# Substitution scan of a nanobody against a DUF424 domain-containing protein

The target was the DUF424 domain-containing protein from Candidatus Woesearchaeota; the binder was a nanobody.

Target sequence: MKMIVKTHKTHDGRRVIAVCDSEILGKKFEDKGMQLDLSCSFYKGDEKTDEELLEELKRPGSVNIVGEKSIKFFVERGLIDKNSVIRIKNVPHAQCVLMG

Starting binder sequence: EVQLVESGGGLVEAGGSLRLSCVASGLTISDYIMAWFRQVPGQEREFVSHINFGGGLIYYADSVKGRFTISRDNAKNAMYLQMNELKPDDTAVYYCAAVRSIRPLVIRSSEYDFWGQGTQVTVSS

In silico complex, binder last:
């Protein structure tokens, strides 16, 4: 299982990084008024190694994270609080801020 | 110079459908949480639905889930609300709103920075 990473820029120049497990890319999950749609272009990025992703994370911005492996990567490194993770059809999603 | 412009409202019979559009200028919708609120005269604005800046996380108020579908088209810088199985209780002015936030859920109207002028939806019984 691999992580797919896409770096976006907002119109004010901030970085937003999408991180998604490769095996769920392109899927939709719905539960109790929530929908998680991974078929949109926001998540369509490139496979990155752990080291390549860590390099992307050195600069300020925010991260949108979906999937068990991707969430585990961020929780283990203290980048997100496990209590901020939400689950839709048991697929975990979280966001965090990178201070740089 | 930020403008959010709603359209697509109108009069429809109960059980019918409408599709609302919100076209943005002065901001790029993919950088924002985009939301629909609605308001009946004399009441506070009620949350309807939002789509986060990535487009992958969507939330619907209980009163509309299963009937309404939010979507967006980043190329057109537009957000949509497909409203099916409309009920008289859905009668309201519908507003498009935007806020730049990394929180996954933002449902209070006071937290939104930009607002459209609204489009009237009237559902007859």
């Amino acid at each position: 299982m691999k992580m797919i990473v896409k770096t976006h820029k907002t119109h004010d120049g901030r970085r937003v990084i999408a991180v998604c497990d490769s095996e769920i890319l392109g899927k939709k999950f719905e539960d109790k008024g929530m929908q998680l749609d991974l078929s949109c272009s926001f998540y369509k990025g490139d496979e990155k190694t752990d080291e390549e992703l860590l390099e992307e994370l050195k600069r300020p911005g925010s991260v949108n994270i979906v999937g068990e492996k991707s969430i585990k990567f961020f929780v283990e490194r203290g980048l997100i609080d496990k209590n901020s993770v939400i689950r839709i059809k048991n697929v975990p999603h979280a966001q965090c801020v990178l201070m740089g | 110079e930020v403008q959010l412009v709603e359209s697509g409202g109108g009069l429809v019979e109960a059980g019918g459908s409408l599709r609302l559009s919100c076209v943005a200028s002065g901001l790029t919708i993919s950088d924002y949480i985009m939301a629909w609120f609605r308001q009946v005269p004399g009441q506070e604005r009620e949350f309807v639905s939002h789509i986060n800046f990535g487009g992958g996380l969507i939330y619907y108020a209980d009163s509309v889930k299963g009937r309404f579908t939010i979507s967006r088209d980043n190329a057109k810088n537009a957000m949509y609300l497909q409203m099916n199985e409309l009920k008289p209780d859905d009668t309201a002015v519908y507003y498009c709103a935007a806020v730049r936030s990394i929180r996954p859920l933002v449902i209070r109207s006071s937290e939104y920075d930009f607002w459209g002028q609204g489009t009237q939806v009237t559902v007859s019984s």

Structures and effects alike were computed, each effect being called from a structure prediction model's interface score, and nothing was measured in a laboratory.

## 1. G to L at position 55

The first mutant carried G to L at position 55, in CDR2 of the binder (residues are counted sequentially along each chain). It was predicted to bind the target more loosely than the starting design, which therefore remained the incumbent. G55 had made only slight contact with target C40. With L55, the model offered no placement reliable enough to interpret. A plausible reason is size: leucine puts a bulky side chain where glycine has none.

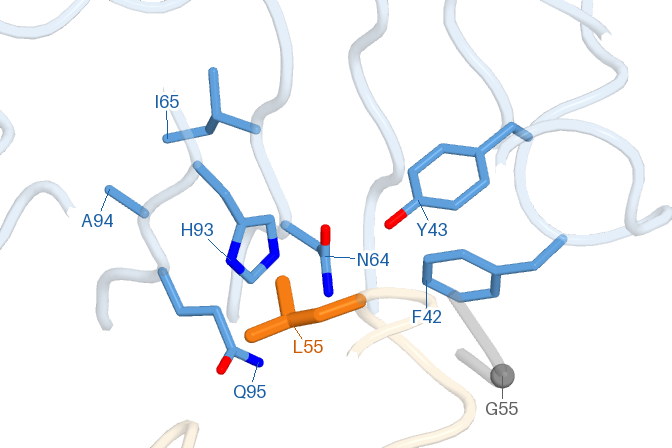
G to L at position 55, with the mutant laid onto the earlier design's pose; old side chain gray, new one orange, and target residues, including F42, Y43 and Q95, blue. Each close-up shows one of several predicted models, with close polar atoms joined by dashes; some don't hold up in repeat predictions, and the text doesn't count them.

## 2. L to N at position 57

The next substitution was L to N at position 57, also in CDR2. Against the incumbent, this mutant was predicted to be weaker, and it was not carried forward. L57 had rested on target I86, one nonpolar side chain against another. N57 had no dependable placement in the model. The likely cause is polarity, since asparagine is a poor partner for isoleucine.

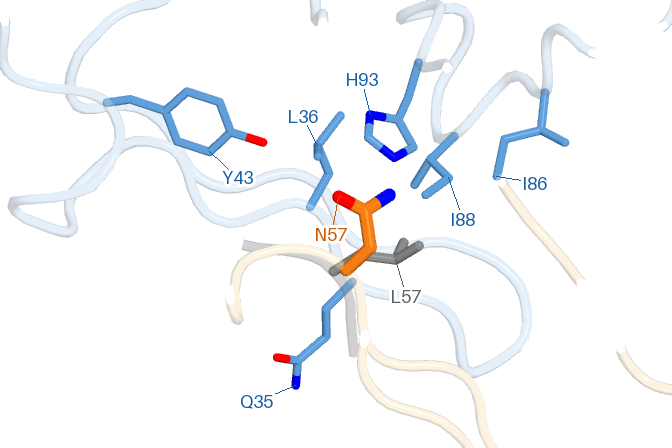
L to N at position 57, shown with target residues including L36, I86 and H93.

## 3. Y to W at position 59

Here Y was replaced by W at position 59 of CDR2. Under this substitution the binder's predicted affinity stayed about where it was, and the incumbent was kept. Y59 had lain against target M34; W59 kept that contact and added one with target G33. Both residues are large and aromatic, which may be why the exchange was tolerated. The additional contact brought no clear predicted gain.

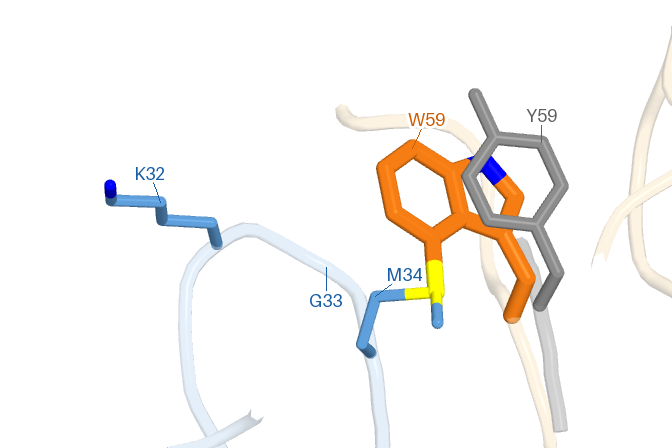
Y to W at position 59, shown with target residues K32, G33 and M34.

## 4. L to W at position 57

Position 57 was tested again, this time with L to W. The mutant was likely a poorer binder than the incumbent, according to the prediction, and L57 stayed. The leucine's contact with target I86 was again the one at stake, and W57 could not be placed with confidence. Tryptophan is largely nonpolar, so polarity is a less likely explanation here than sheer size.

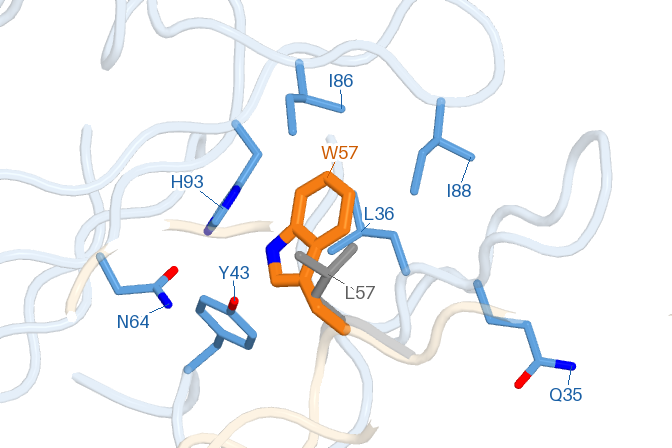
L to W at position 57, shown with target residues including L36, Y43 and I86.

## 5. T to I at position 28, F to I at position 53, I to R at position 58

This mutant combined three substitutions: T to I at position 28 in CDR1, and F to I at position 53 and I to R at position 58 in CDR2. Binding to the target rose by a large margin, per the model, and all three were carried forward in a new incumbent.

T28 had only grazed target H11, whereas I28 settled against it. F53 had touched target V16, F42 and Q95; the smaller I53 kept only V16 as a firm contact. At position 58, the backbone-to-backbone hydrogen bond with target Q35 was present before and after. The fuller nonpolar contact at position 28 may have helped, but the three substitutions were made together and the gain cannot be assigned to any one of them.

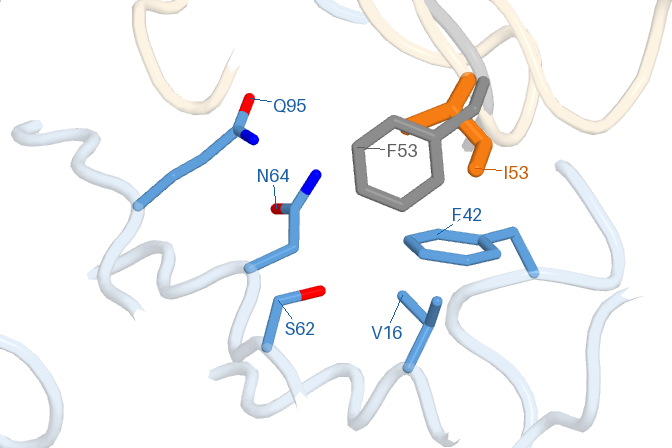
F to I at position 53, shown with target residues V16, F42, S62, N64 and Q95.

## 6. R to I at position 100

The substitution was R to I at position 100, in CDR3. This mutant was predicted to bind the target more tightly than the incumbent, and it took over that role. R100 had formed a salt bridge with target D12, but it also lay against target R14, which carries the same positive charge. I100 gave up the salt bridge and kept the contact with R14. Elsewhere, binder D31 gained contact and a hydrogen bond with target H11, and its backbone gained a hydrogen bond to target R14. Relief of the repulsion between the two arginines may have outweighed the lost salt bridge.

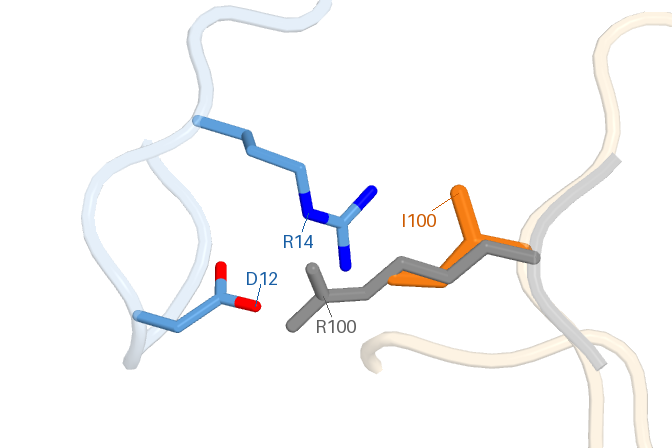
R to I at position 100, shown with target residues D12 and R14.

## 7. I to T at position 107

In this mutant, I became T at position 107 of CDR3. Compared with the incumbent it was predicted to be stronger, and T107 was carried forward. Neither residue had a steady contact with the target, so the interface contacts do not explain the improvement.

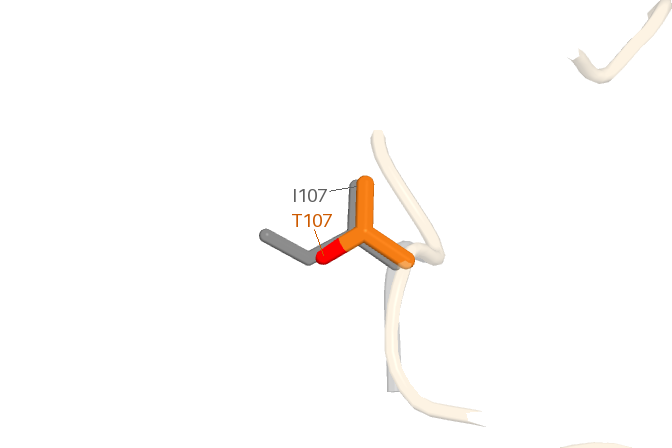
I to T at position 107, where no target residue is close enough to be drawn.

## 8. G to L at position 54

The substitution was G to L at position 54 of CDR2. With it, the binder's predicted affinity moved far downward, and G54 was retained. The glycine had only brushed target C40 and F42. L54 made more contact, lying against target H8, V16 and F42, yet the prediction was much worse. The bulk of leucine may have cost more here than its new nonpolar contacts returned.

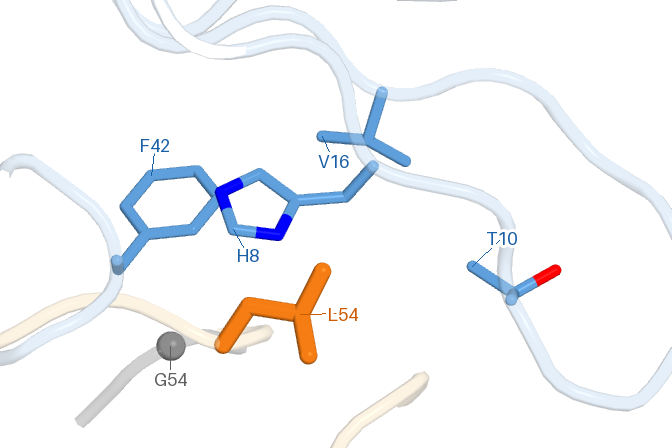
G to L at position 54, shown with target residues H8, T10, V16 and F42.

## 9. D to T at position 31, I to K at position 53, L to F at position 105

Three substitutions were combined: D to T at position 31 in CDR1, I to K at position 53 in CDR2, and L to F at position 105 in CDR3. The mutant was likely a far poorer binder than the incumbent, by the model's estimate, and none of the three was kept.

D31 had rested on target T10 and H11, with hydrogen bonds to H11 from its side chain and to R14 from its backbone, despite the like charge of nearby target D12. I53 had made light contact with target T10, V16 and F42, while L105 had lain against target M34 and I86. None of the replacements was placed reliably. Losing the negative charge at position 31, close to H11 and R14, may have contributed, but the trial does not separate the three effects.

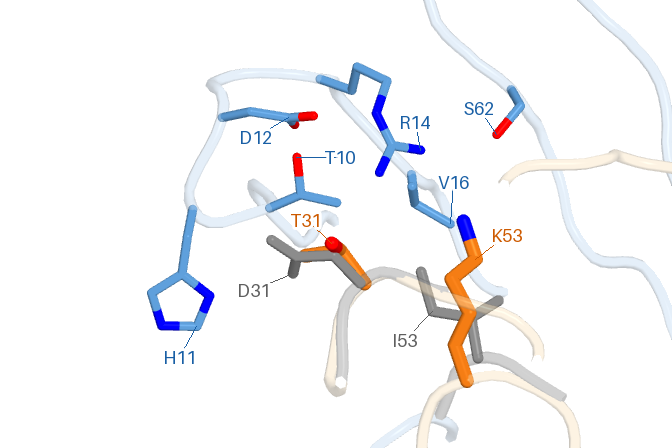
D to T at position 31 and I to K at position 53, with the mutant laid onto the earlier design's pose and target residues including H11, D12 and R14.

## 10. I to K at position 28, G to R at position 55, L to F at position 57

This mutant carried I to K at position 28 in CDR1, with G to R at position 55 and L to F at position 57 in CDR2. Binding dropped sharply, per the model, and the incumbent stood.

I28 had rested on target H11, G55 had just reached target C40, and L57 now lay against target L36. The model docked the mutant in a different pose, in which none of the three new residues held a steady contact with the target. Two added positive charges and extra bulk could plausibly disfavor the original pose, though the share of each substitution is unknown.

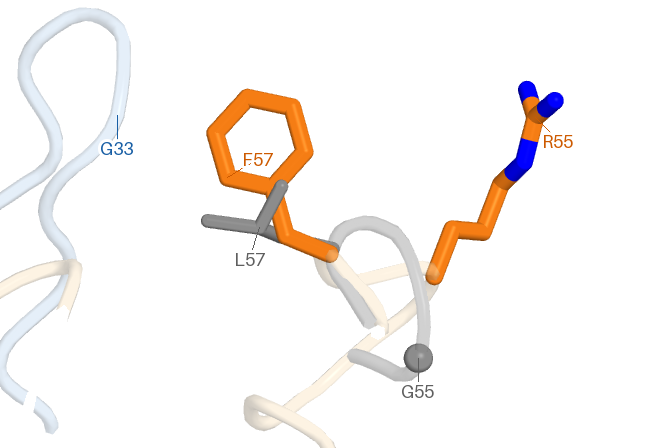
G to R at position 55 and L to F at position 57, with the old binder laid onto the new pose and target residue G33 drawn.

## 11. R to N at position 58

The substitution was R to N at position 58 of CDR2. The mutant was predicted to bind the target more loosely than the incumbent, so R58 stayed. The backbone-to-backbone hydrogen bond with target Q35 was unchanged. The loss therefore seems to lie with the side chain, but the listed contacts do not show how arginine helped.

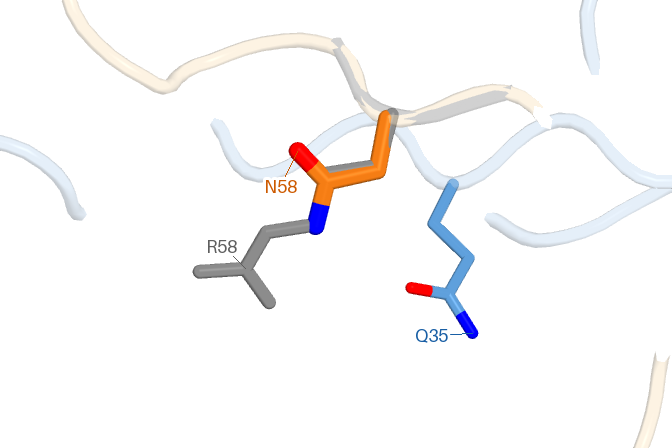
R to N at position 58, shown with target residue Q35.

## 12. G to L at position 54, I to T at position 102, L to Y at position 105

G to L at position 54 in CDR2 returned, now joined by I to T at position 102 and L to Y at position 105 in CDR3. Next to the incumbent, the mutant was predicted to be far weaker, and it was set aside.

G54 had grazed target C40 and F42. I102 had rested on target V97, with a hydrogen bond from its backbone to target Q95, and L105 had lain against target M34 and I86. All three replacements lacked a trustworthy placement. The leucine at position 54 had already been predicted to be strongly unfavorable by itself, which may account for much of the drop; the other two effects remain unresolved.

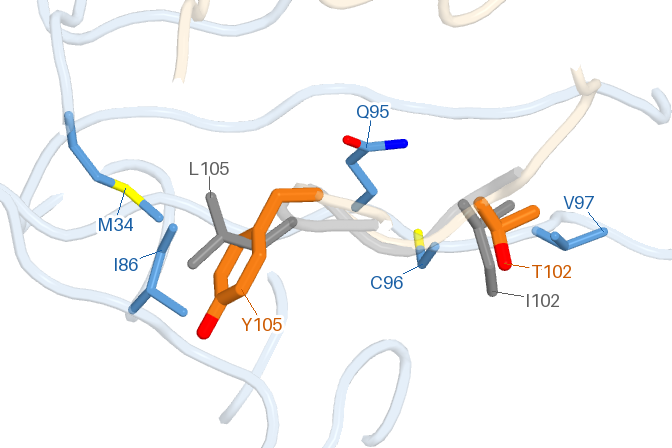
I to T at position 102 and L to Y at position 105, shown with target residues M34, I86, Q95, C96 and V97.

## 13. D to G at position 31, I to F at position 53, G to S at position 56

This mutant combined D to G at position 31 in CDR1 with I to F at position 53 and G to S at position 56 in CDR2. Its predicted affinity moved far downward, and the incumbent was unchanged.

G31 lost the contacts of D31 with target T10 and H11 and kept only faint ones elsewhere. F53 gained several, including target V16, V63 and Q95. S56 retained the backbone-to-backbone hydrogen bond with target D37 and added contact and a hydrogen bond with target Y43. In CDR3, however, I100 came away from target R14, and I102 lost both V97 and its hydrogen bond to Q95. The lost contacts at D31 and in CDR3 may have outweighed the gains, but no single substitution can be blamed.

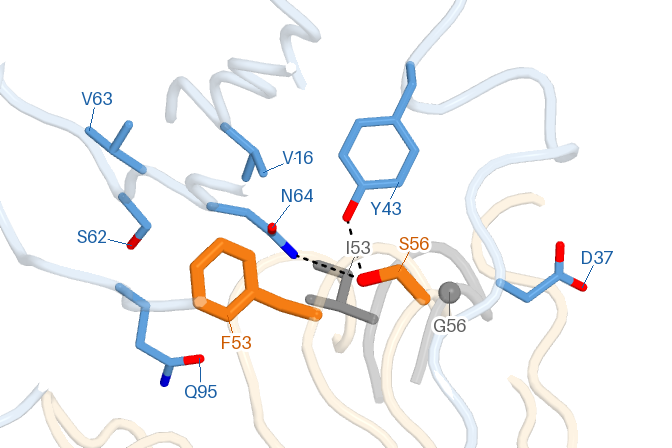
I to F at position 53 and G to S at position 56, shown with target residues including V16, D37, Y43 and Q95.

## 14. I to S at position 28, G to I at position 54, P to Q at position 104

The substitutions were I to S at position 28 in CDR1, G to I at position 54 in CDR2, and P to Q at position 104 in CDR3. The mutant was likely a much poorer binder than the incumbent, as modelled, and was not adopted.

I28 had lain against target H11 and P104 against target I86, while G54 had barely met target C40 and F42. No replacement was confidently placed. Putting polar side chains at two nonpolar contacts and a bulky one at a glycine could each be harmful; the trial cannot rank them.

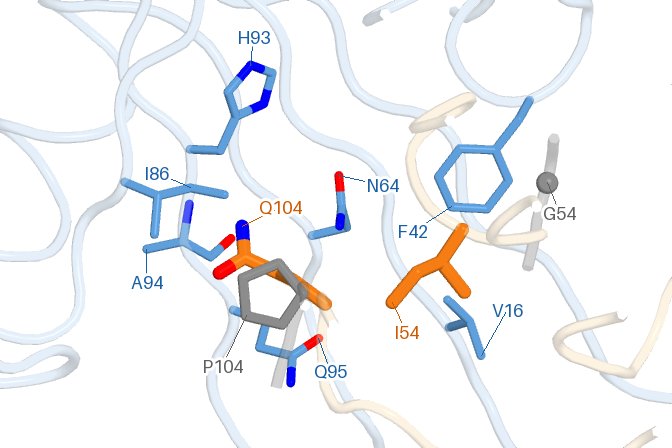
G to I at position 54 and P to Q at position 104, shown with target residues including V16, F42 and I86.

## 15. G to R at position 56, L to M at position 57, Y to S at position 59

Three neighboring CDR2 residues changed together: G to R at position 56, L to M at position 57, and Y to S at position 59. Binding to the target fell steeply, per the model, and the incumbent was retained.

G56 had shared a backbone-to-backbone hydrogen bond with target D37, L57 had rested on target L36, and Y59 had covered target G33 and M34. The predicted pose shifted, and none of the new residues kept a steady contact. Serine is much smaller than tyrosine and has no aromatic ring, which may have weakened this edge, but the effects cannot be separated.

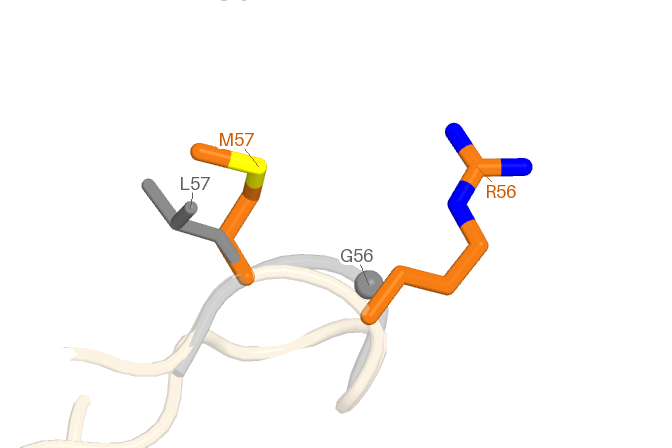
G to R at position 56 and L to M at position 57, with the old binder laid onto the new pose and no target residue close enough to be drawn.

## 16. L to V at position 105

The substitution was L to V at position 105 of CDR3. This mutant was predicted to bind the target more loosely than the incumbent, and L105 was kept. L105 had lain firmly against target M34 and I86; V105 only skimmed them. The backbone of binder S101 gained a hydrogen bond to target Q95, without rescuing the prediction. Valine's shorter side chain probably fills this nonpolar contact less well.

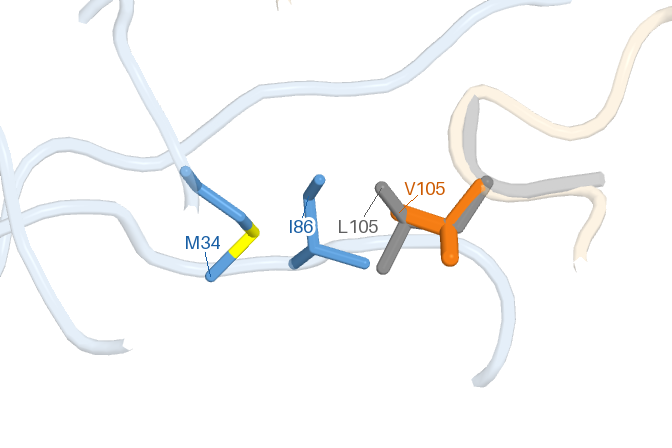
L to V at position 105, shown with target residues M34 and I86.

## Final design

The overall best was the mutant that introduced T107. It differs from the starting design by T to I at 28, F to I at 53, I to R at 58, R to I at 100 and I to T at 107, and it was predicted to bind far better than that start.

Final binder sequence: EVQLVESGGGLVEAGGSLRLSCVASGLIISDYIMAWFRQVPGQEREFVSHINIGGGLRYYADSVKGRFTISRDNAKNAMYLQMNELKPDDTAVYYCAAVISIRPLVTRSSEYDFWGQGTQVTVSS

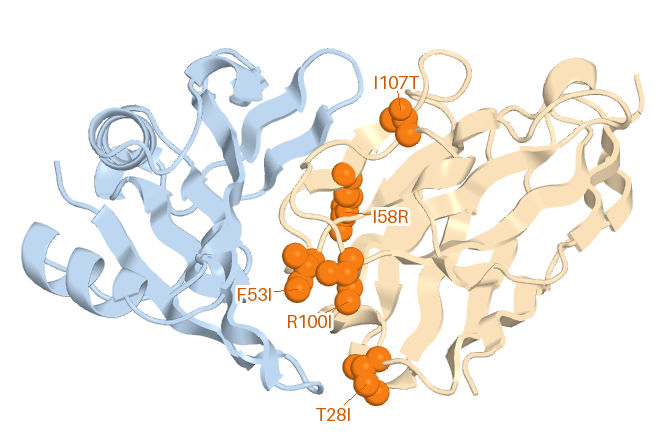
The whole final complex, with the target in pale blue, the binder in pale orange, and the side chains that differ from the start as orange spheres.

## What this target wants from a binder

The predictions favor a nonpolar CDR3 surface. I100 rests on target R14, I102 on V97, P104 on I86, and L105 on M34 and I86. Position 100 did better with isoleucine than with an arginine facing R14, and position 105 favored leucine over the shorter valine. Polar replacements at 102 and 104 appeared only in combinations that fared much worse, so the case against them is suggestive.

In CDR2, the predictions favor leucine at 57, where asparagine and tryptophan each did worse alone. A large aromatic residue suits 59, with tyrosine and tryptophan about equal. Arginine is preferred to asparagine at 58, for reasons the contacts leave open. Glycine is best kept at 54 and 55, where leucine was unfavorable in each case. Glycine at 56 also looks worth keeping for its bond with target D37, though it was changed only alongside other residues.

In CDR1, I28 against target H11 and D31 beside H11 and R14 form the remaining anchors. Every mutant that altered them after they were in place fared much worse, but always with other substitutions present. The preference for isoleucine at 53 is equally provisional. The gain from threonine at 107 was isolated, yet it has no explanation in the contacts.

What the predictions advise against is bulk at the CDR2 glycines, positive charge facing target R14, and polar or poorly fitting side chains against target I86. More contact alone was no guarantee of a better prediction, as L54 showed.